# Design review: a nanobody against anti-lipopolysaccharide factor

Anti-lipopolysaccharide factor is an antimicrobial protein of decapod crustaceans. The binder reviewed here is a nanobody, a single antibody domain with three binding loops, CDR1 to CDR3.

Target sequence: MMKAWVLMSVGVMIMMMVSPPDPCNAQGTEALITFIIDKLSGLWDHDEVSFMGHICRFSHSPSFYRWELYYKGKMWCPGWAPFSGNSKTKSRAGAIEHATRDFVKKALENKLITEEEASAWVSN

Starting nanobody: QWQLVESGGGLVQAGGSLRLSCTASGFTVGDHVTGWYRQTAGNEREWVAFINSLGVTQYADSVKGRFTISRDNAKNTVYLQMNSLKPEDTAVYYCATEDYDNPDSTDFMGYWGQGTPVTVSS

Here is the predicted structure of the unmutated complex.
Amino acid sequence: MMKAWVLMSVGVMIMMMVSPPDPCNAQGTEALITFIIDKLSGLWDHDEVSFMGHICRFSHSPSFYRWELYYKGKMWCPGWAPFSGNSKTKSRAGAIEHATRDFVKKALENKLITEEEASAWVSN
Amino acid sequence: QWQLVESGGGLVQAGGSLRLSCTASGFTVGDHVTGWYRQTAGNEREWVAFINSLGVTQYADSVKGRFTISRDNAKNTVYLQMNSLKPEDTAVYYCATEDYDNPDSTDFMGYWGQGTPVTVSS
Repeated sequence: MMKAWVLMSVGVMIMMMVSPPDPCNAQGTEALITFIIDKLSGLWDHDEVSFMGHICRFSHSPSFYRWELYYKGKMWCPGWAPFSGNSKTKSRAGAIEHATRDFVKKALENKLITEEEASAWVSN
Repeated sequence: QWQLVESGGGLVQAGGSLRLSCTASGFTVGDHVTGWYRQTAGNEREWVAFINSLGVTQYADSVKGRFTISRDNAKNTVYLQMNSLKPEDTAVYYCATEDYDNPDSTDFMGYWGQGTPVTVSS
């Protein structure tokens, strides 16, 4: 199933699989998201990436709450997407991974990208 | 300095129409995601519509089919055409554009107009 986050977090018992017509949509979508995140993790150049033909950016900042250090992450694609991906994690690497996942989930949910387009992009 | 100025608000009877304008200065509005939001007293701002640099538009379910967002790049202006207005459309309408250069902001929209009030009477 999923890649960077599933492999890192483990416990996510789900995998990608799947052949059946309908009941796999939610699981297939999560698997697709994981493949997208895995591919993006290797494509970042500093704080920028080209995602499906659009320039996207990432930033992070430390945040201190209740005596713990957290990292807030933001991914956004100027001029294209009407939302950003956001995260709050215990590590810098987690900040970008979770912000990227949040962005991709929103992009699919809001039909900014389709599953077909994203699948084609991942396979390229 | 980047500014957004809304205009076109006012009082209108239910079933009527209004066109709101949002004129940008200091930047090219067509290079950014721009949207309309509205706010009633005591409530949070509600997203209404957006238009991106490619001309792609989206609308909140409550206004689909009645409202149309558009852009005139020559006038550096974004419009919201509001048709078939209902009393529940009564609100202060705000134009906003994305915060392109503030990576530390957790808010997506970073530049806001002053708002233009719209009242729809029954």

The site centres on a target loop running from Cys77 to Ser84, which offers both exposed backbone and the rings of Pro78, Trp80, Pro82 and Phe83. Nearby target strands carry Arg57, Lys74, Trp76 and Asn86, and Asn110 to Leu112 form another part of the site. Residues are numbered sequentially along each chain, not by an antibody scheme.

All structures and binding outcomes here are predicted, not measured. Each variant is made from the best design so far and compared with it.

## CDR1 and CDR2 at the central loop, with nearby CDR3 positions

The first variant, F50H/N102Y, combines a CDR2 and a CDR3 replacement and comes out behind the starting design in the prediction. Beforehand, binder Phe50 rests against target Pro82, while binder Asn102 only grazes target Lys74. The variant has no reliable modelled placement, so its contacts cannot be read. Histidine may be too polar a partner for the proline ring, or tyrosine too bulky for its position, but the two effects cannot be separated.

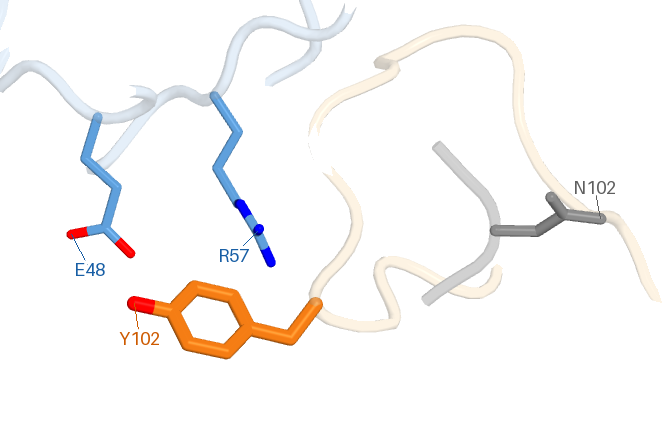
N102Y near target Glu48 and Arg57, with the variant laid onto the earlier design's pose and the old side chain in gray, the new one in orange and target residues in blue. The close-ups each come from a single predicted structure, whose polar contacts are dashed; the text follows the consensus of the predictions, so the two can differ.

With V33I in CDR1, predicted affinity is far lower. Binder Val33 sits against target Gly79, Trp80 and Pro82, and with isoleucine the model finds no convincing arrangement of the complex. The replacement keeps the hydrophobic, branched character and adds only one carbon, which suggests that valine already fills the available space.

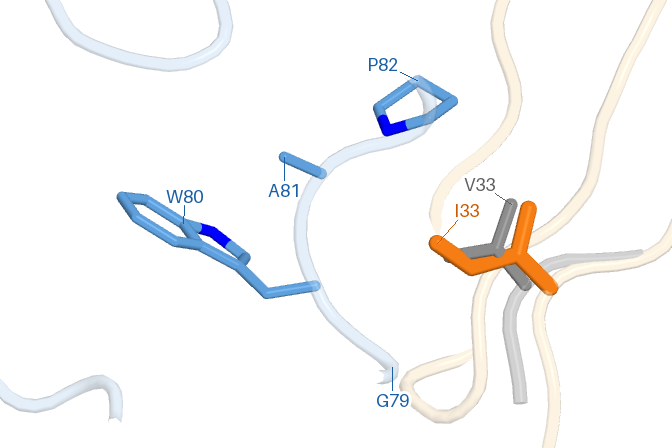
V33I beside target Gly79, Trp80, Ala81 and Pro82.

F50L/S105E, in CDR2 and CDR3, is expected to be a much weaker binder. It removes the aromatic ring that meets target Pro82 and puts a charge on binder residue 105, whose backbone hydrogen-bonds to target Lys74 in the starting design. Glutamate near lysine might look attractive, but the pose is too uncertain to show any pairing. Either replacement, or both, could be responsible.

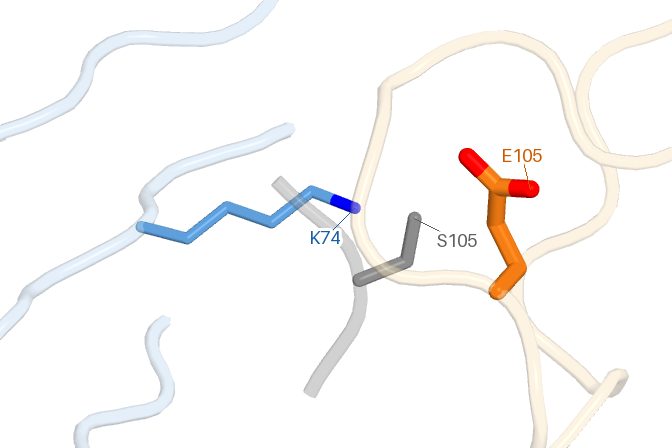
S105E near target Lys74, with the variant laid onto the earlier design's pose.

The predicted effect of S53T, in CDR2, is negative. Binder Ser53 lies against target Gly79 and hydrogen-bonds to its backbone, partly through its own main chain. Threonine keeps the hydroxyl, but its extra methyl may hinder so close an approach. No dependable pose is available to check that inference.

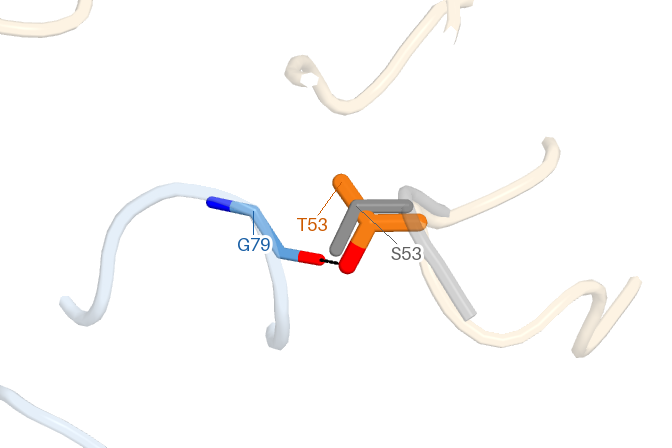
S53T beside target Gly79.

Next door in CDR2, N52I makes the nanobody far less likely to bind, by the model. Binder Asn52 both leans on target Trp80 and hydrogen-bonds to its backbone. An isoleucine side chain cannot form that bond, a plausible cause of the loss, although the variant's own contacts are unresolved. The starting design remains the best design so far.

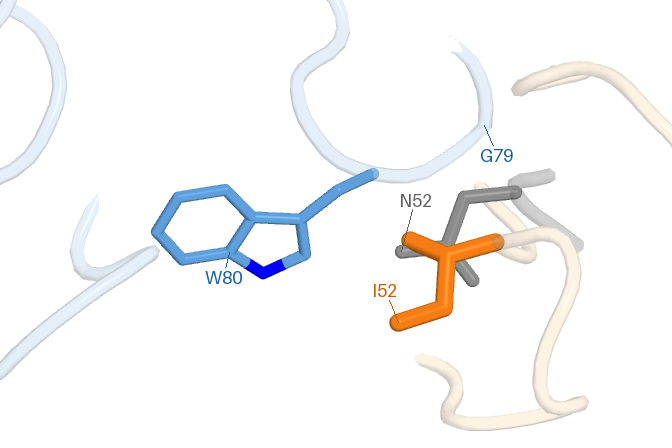
N52I beside target Gly79 and Trp80.

## Around target Pro82 and Gly79

V56T/F108V changes CDR2 and CDR3 together and comes out ahead in the prediction. Binder residue 56 has no consistent target contact as either valine or threonine. Binder Val108 keeps the contacts that phenylalanine makes with target Pro82 and Phe83, and adds target Ser84.

Elsewhere, binder Val33 reaches target Ala81, binder Phe50 meets target Leu112, and the hydrogen bond from binder Gln58 moves from the backbone of target Asn110 to that of Lys111. This looks like a small reseating of the nanobody, though neither replacement can be credited alone. Both are carried forward.

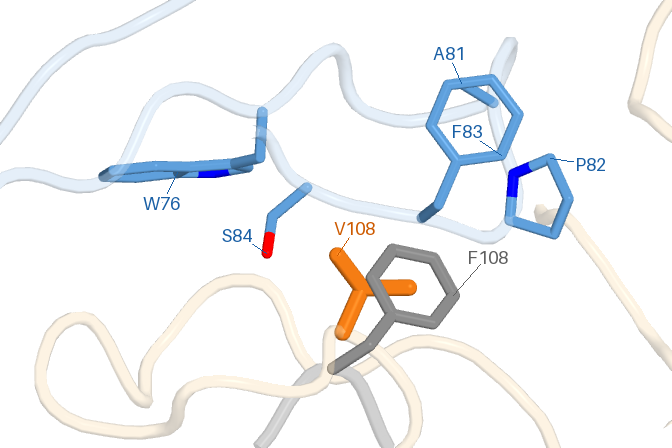
F108V among target Trp76, Ala81, Pro82, Phe83 and Ser84.

At the same CDR3 position, V108Y gives higher predicted affinity and becomes the best design so far. Binder Tyr108 retains target Pro82, Phe83 and Ser84 and extends to target Trp76, which binder Tyr100 now touches too. Tyrosine appears to span the gap between the central loop and the neighbouring strand. An aromatic ring alone may not be enough, since the original phenylalanine lacks the Trp76 contact.

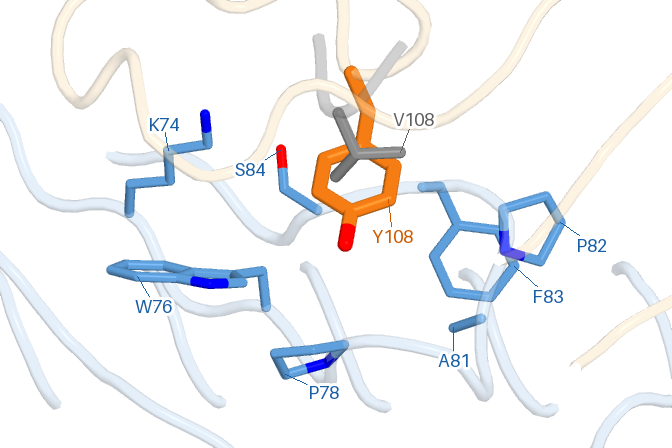
V108Y with surrounding target residues, including Trp76, Pro82, Phe83 and Ser84.

Back in CDR2, S53F is expected to be a weaker binder and is not kept. Binder Phe53 preserves the main-chain hydrogen bond with target Gly79 and adds contact with target His54 and Trp80. However, the serine's additional bond to the Gly79 backbone disappears, and binder Val33 loses touch with target Trp80. Taken with S53T, this suggests that the position needs a hydroxyl on a very small side chain, and that extra hydrophobic contact does not compensate.

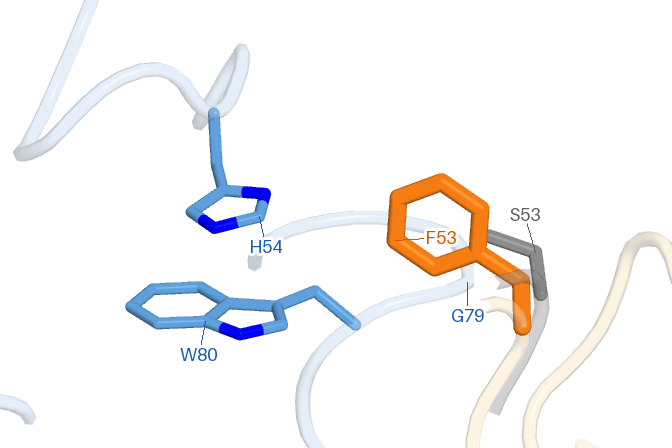
S53F beside target His54, Gly79 and Trp80.

## CDR3 against the target strands

For Y100P in CDR3, the predicted effect is positive. Binder Tyr100 lies against target Trp76 and Pro78. Proline keeps the Pro78 contact, and its backbone now hydrogen-bonds to target Arg57 and Trp76. Binder Asp101 gains a salt bridge with target Arg57, while binder Pro103 settles against target Lys74 and takes over a backbone hydrogen bond to it from binder Asn102.

Proline restricts the shapes a backbone can adopt, so it probably holds CDR3 in a form that presents these polar groups well. The replacement joins the best design so far.

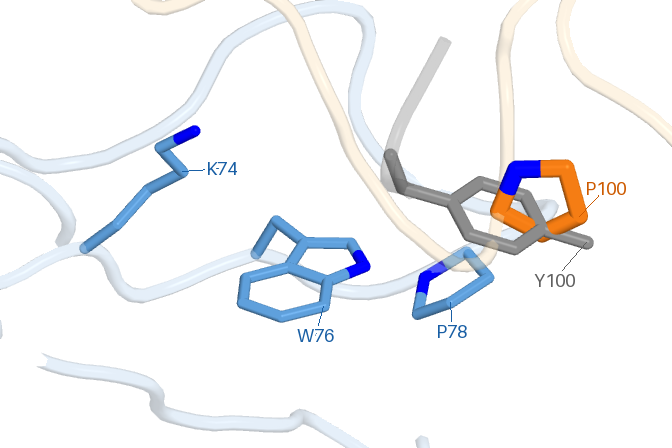
Y100P beside target Lys74, Trp76 and Pro78.

Further along CDR3, P103Y comes out behind in the prediction. Binder Pro103 contacts target Lys74 and Trp76 and bonds to Lys74 through its backbone. Tyrosine touches target Ser59 and Trp76 but gives up Lys74. The neighbours rearrange: the backbones of binder Asn102 and Ser105 bond to target Lys74, Ser105 releases target Asn86, and binder Thr106 moves against Asn86. These new contacts apparently do not make up for the fit that proline provides.

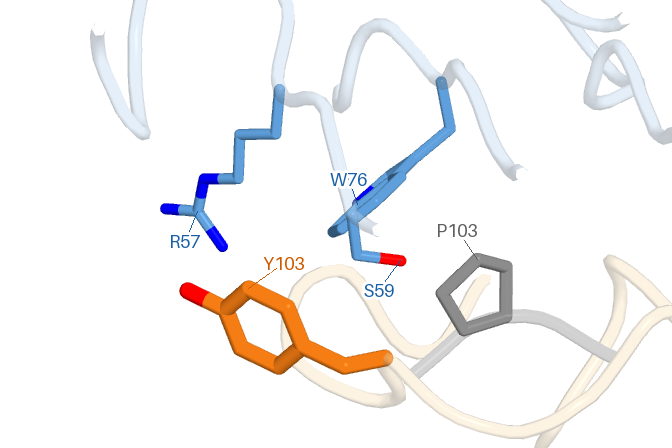
P103Y near target Arg57, Ser59 and Trp76, with the old binder laid onto the new pose.

## The side chains surrounding the central loop

Predicted affinity is far lower with Y108W in CDR3. Binder Trp108 still meets target Pro82 and Phe83, and even hydrogen-bonds to the Pro82 backbone, but it loses tyrosine's contacts with target Trp76 and Ser84. Binder Leu54 gains contact with target His54, and the backbone of binder Asp104 bonds to target Lys74, without rescuing the variant. Since both valine and tyrosine feature in improved designs, shape seems to matter more than size here, and the broad indole may not seat properly.

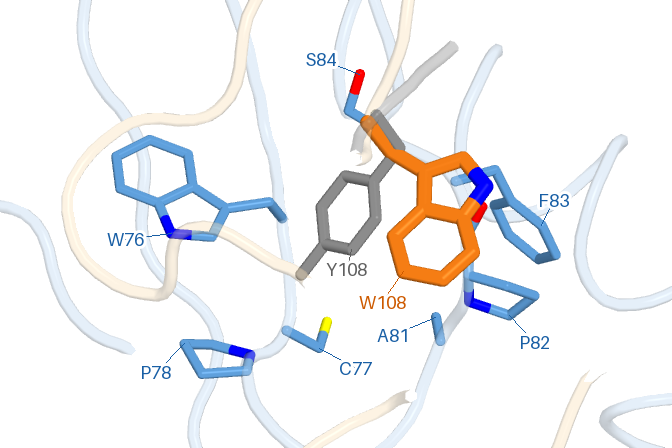
Y108W with surrounding target residues, including Trp76, Pro82, Phe83 and Ser84.

E98A, near the start of CDR3, leaves the design much less likely to bind, by the model. Binder Glu98 lies along target Pro78 and hydrogen-bonds to the backbone of target Gly79, whereas alanine scarcely reaches Pro78. Binder Ser105 also loses its bond to target Asn86, although binder Phe50 picks up contact with target Leu112. Glutamate's value appears to lie in its length and its ability to accept a hydrogen bond, as it forms no modelled salt bridge with the target.

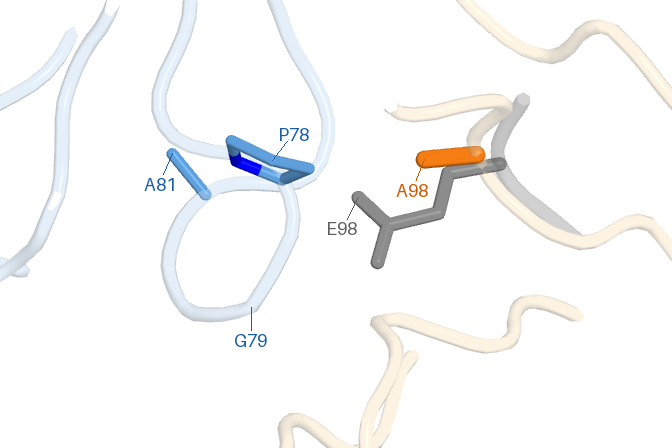
E98A beside target Pro78, Gly79 and Ala81.

In CDR1, V33Q falls far behind in the prediction. In the best design so far, binder Val33 nestles against the whole target stretch from Gly79 to Pro82. The glutamine variant cannot be placed with any certainty. Polar glutamine and nonpolar isoleucine are both larger than valine, so crowding is the simplest shared explanation, perhaps worsened here by burying an amide.

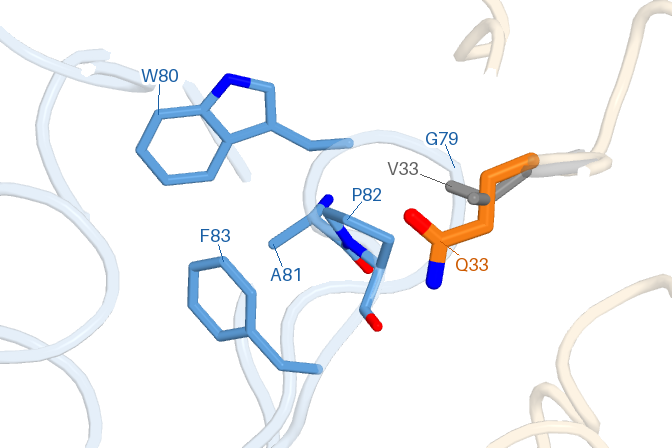
V33Q near target Gly79 to Phe83, with the variant laid onto the earlier design's pose.

## The CDR3 tip by target Arg57 and Lys74

P100N has a strongly negative predicted effect. Binder Asn100 still touches target Pro78, but the backbone hydrogen bonds to target Arg57 and Trp76 are gone. So is the salt bridge between binder Asp101 and target Arg57, and binder Pro103 releases target Lys74, which bonds to binder Asn102 again. This largely reverses the contact changes seen with Y100P. It supports the idea that proline organises the loop, and that merely removing tyrosine's bulk is not enough.

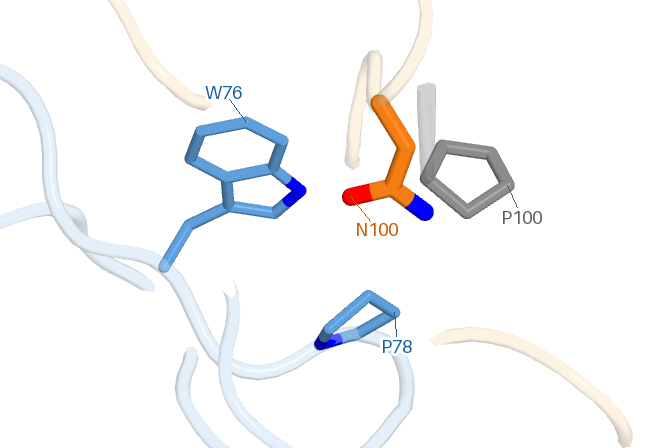
P100N beside target Trp76 and Pro78.

The P103W variant is expected to be a much weaker binder. Like tyrosine, binder Trp103 rests on target Ser59 and Trp76 and loses target Lys74. Backbone hydrogen bonds from binder Pro100 to target Arg57 and from binder Ser105 to target Asn86 also disappear. Both aromatic replacements disturb contacts beyond their own position, though they do not reveal whether added bulk or lost rigidity matters more.

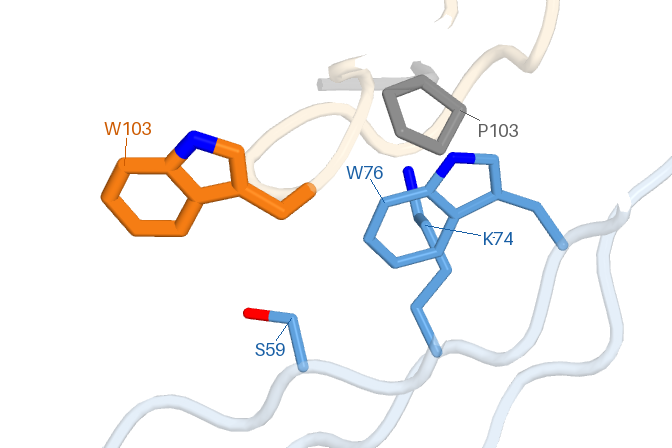
P103W near target Ser59, Lys74 and Trp76, with the old binder laid onto the new pose.

With S105H, predicted affinity is essentially unchanged. The backbone hydrogen bond from binder Ser105 to target Asn86 gives way to contact between histidine and target Lys74. The exchange may be roughly even, or neither contact may contribute much. Serine stays.

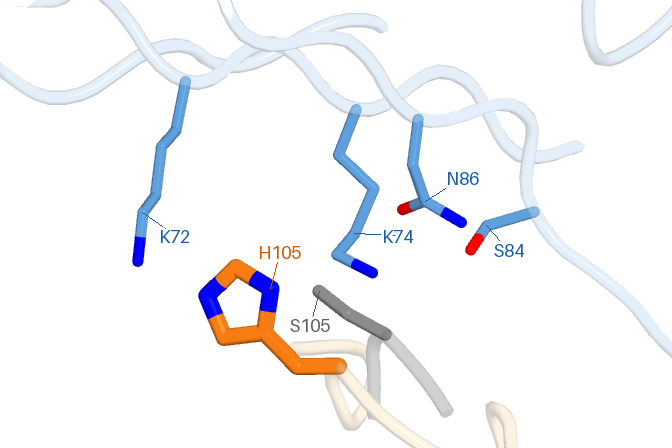
S105H among target Lys72, Lys74, Ser84 and Asn86.

## The interface as a whole

The best design overall is V56T/Y100P/F108Y relative to the starting nanobody. It comes out far ahead of the start in the prediction, and its interface is modelled with confidence.

Final nanobody: QWQLVESGGGLVQAGGSLRLSCTASGFTVGDHVTGWYRQTAGNEREWVAFINSLGTTQYADSVKGRFTISRDNAKNTVYLQMNSLKPEDTAVYYCATEDPDNPDSTDYMGYWGQGTPVTVSS

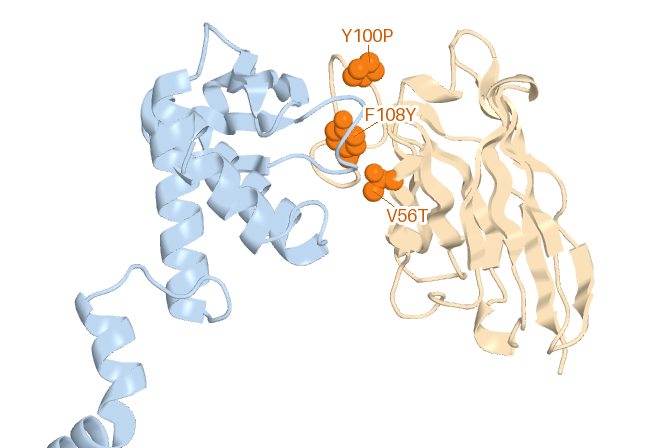
The whole final complex, with the target in pale blue, the binder in pale orange and the side chains that differ from the start as orange spheres.

The predictions favor a binder that fits closely around the target's central loop and hydrogen-bonds to its backbone. That means a compact hydrophobic valine at binder position 33, with binder Asn52, Ser53 and Glu98 as polar partners for target Gly79 and Trp80. Tyrosine is the preferred residue among those tried at binder position 108, where it reaches target Trp76 as well as Pro82 to Ser84. Binder Phe50 is worth retaining against target Pro82, although its replacements are only tested alongside others.

Along the target strands, the predictions favor prolines at binder positions 100 and 103. These appear to shape CDR3 for backbone hydrogen bonds and for the salt bridge from binder Asp101 to target Arg57. Binder position 105 accepts serine or histidine, and the separate contribution of binder Thr56 is unknown.

The binder changes to avoid, by the model, are larger side chains at 33 or 53, loss of the hydrogen-bonding group at 52 or 98, asparagine at 100, large aromatics at 103 and tryptophan at 108. A new contact is a poor guide to predicted affinity here if it comes at the cost of the close fit and backbone hydrogen bonds already in place.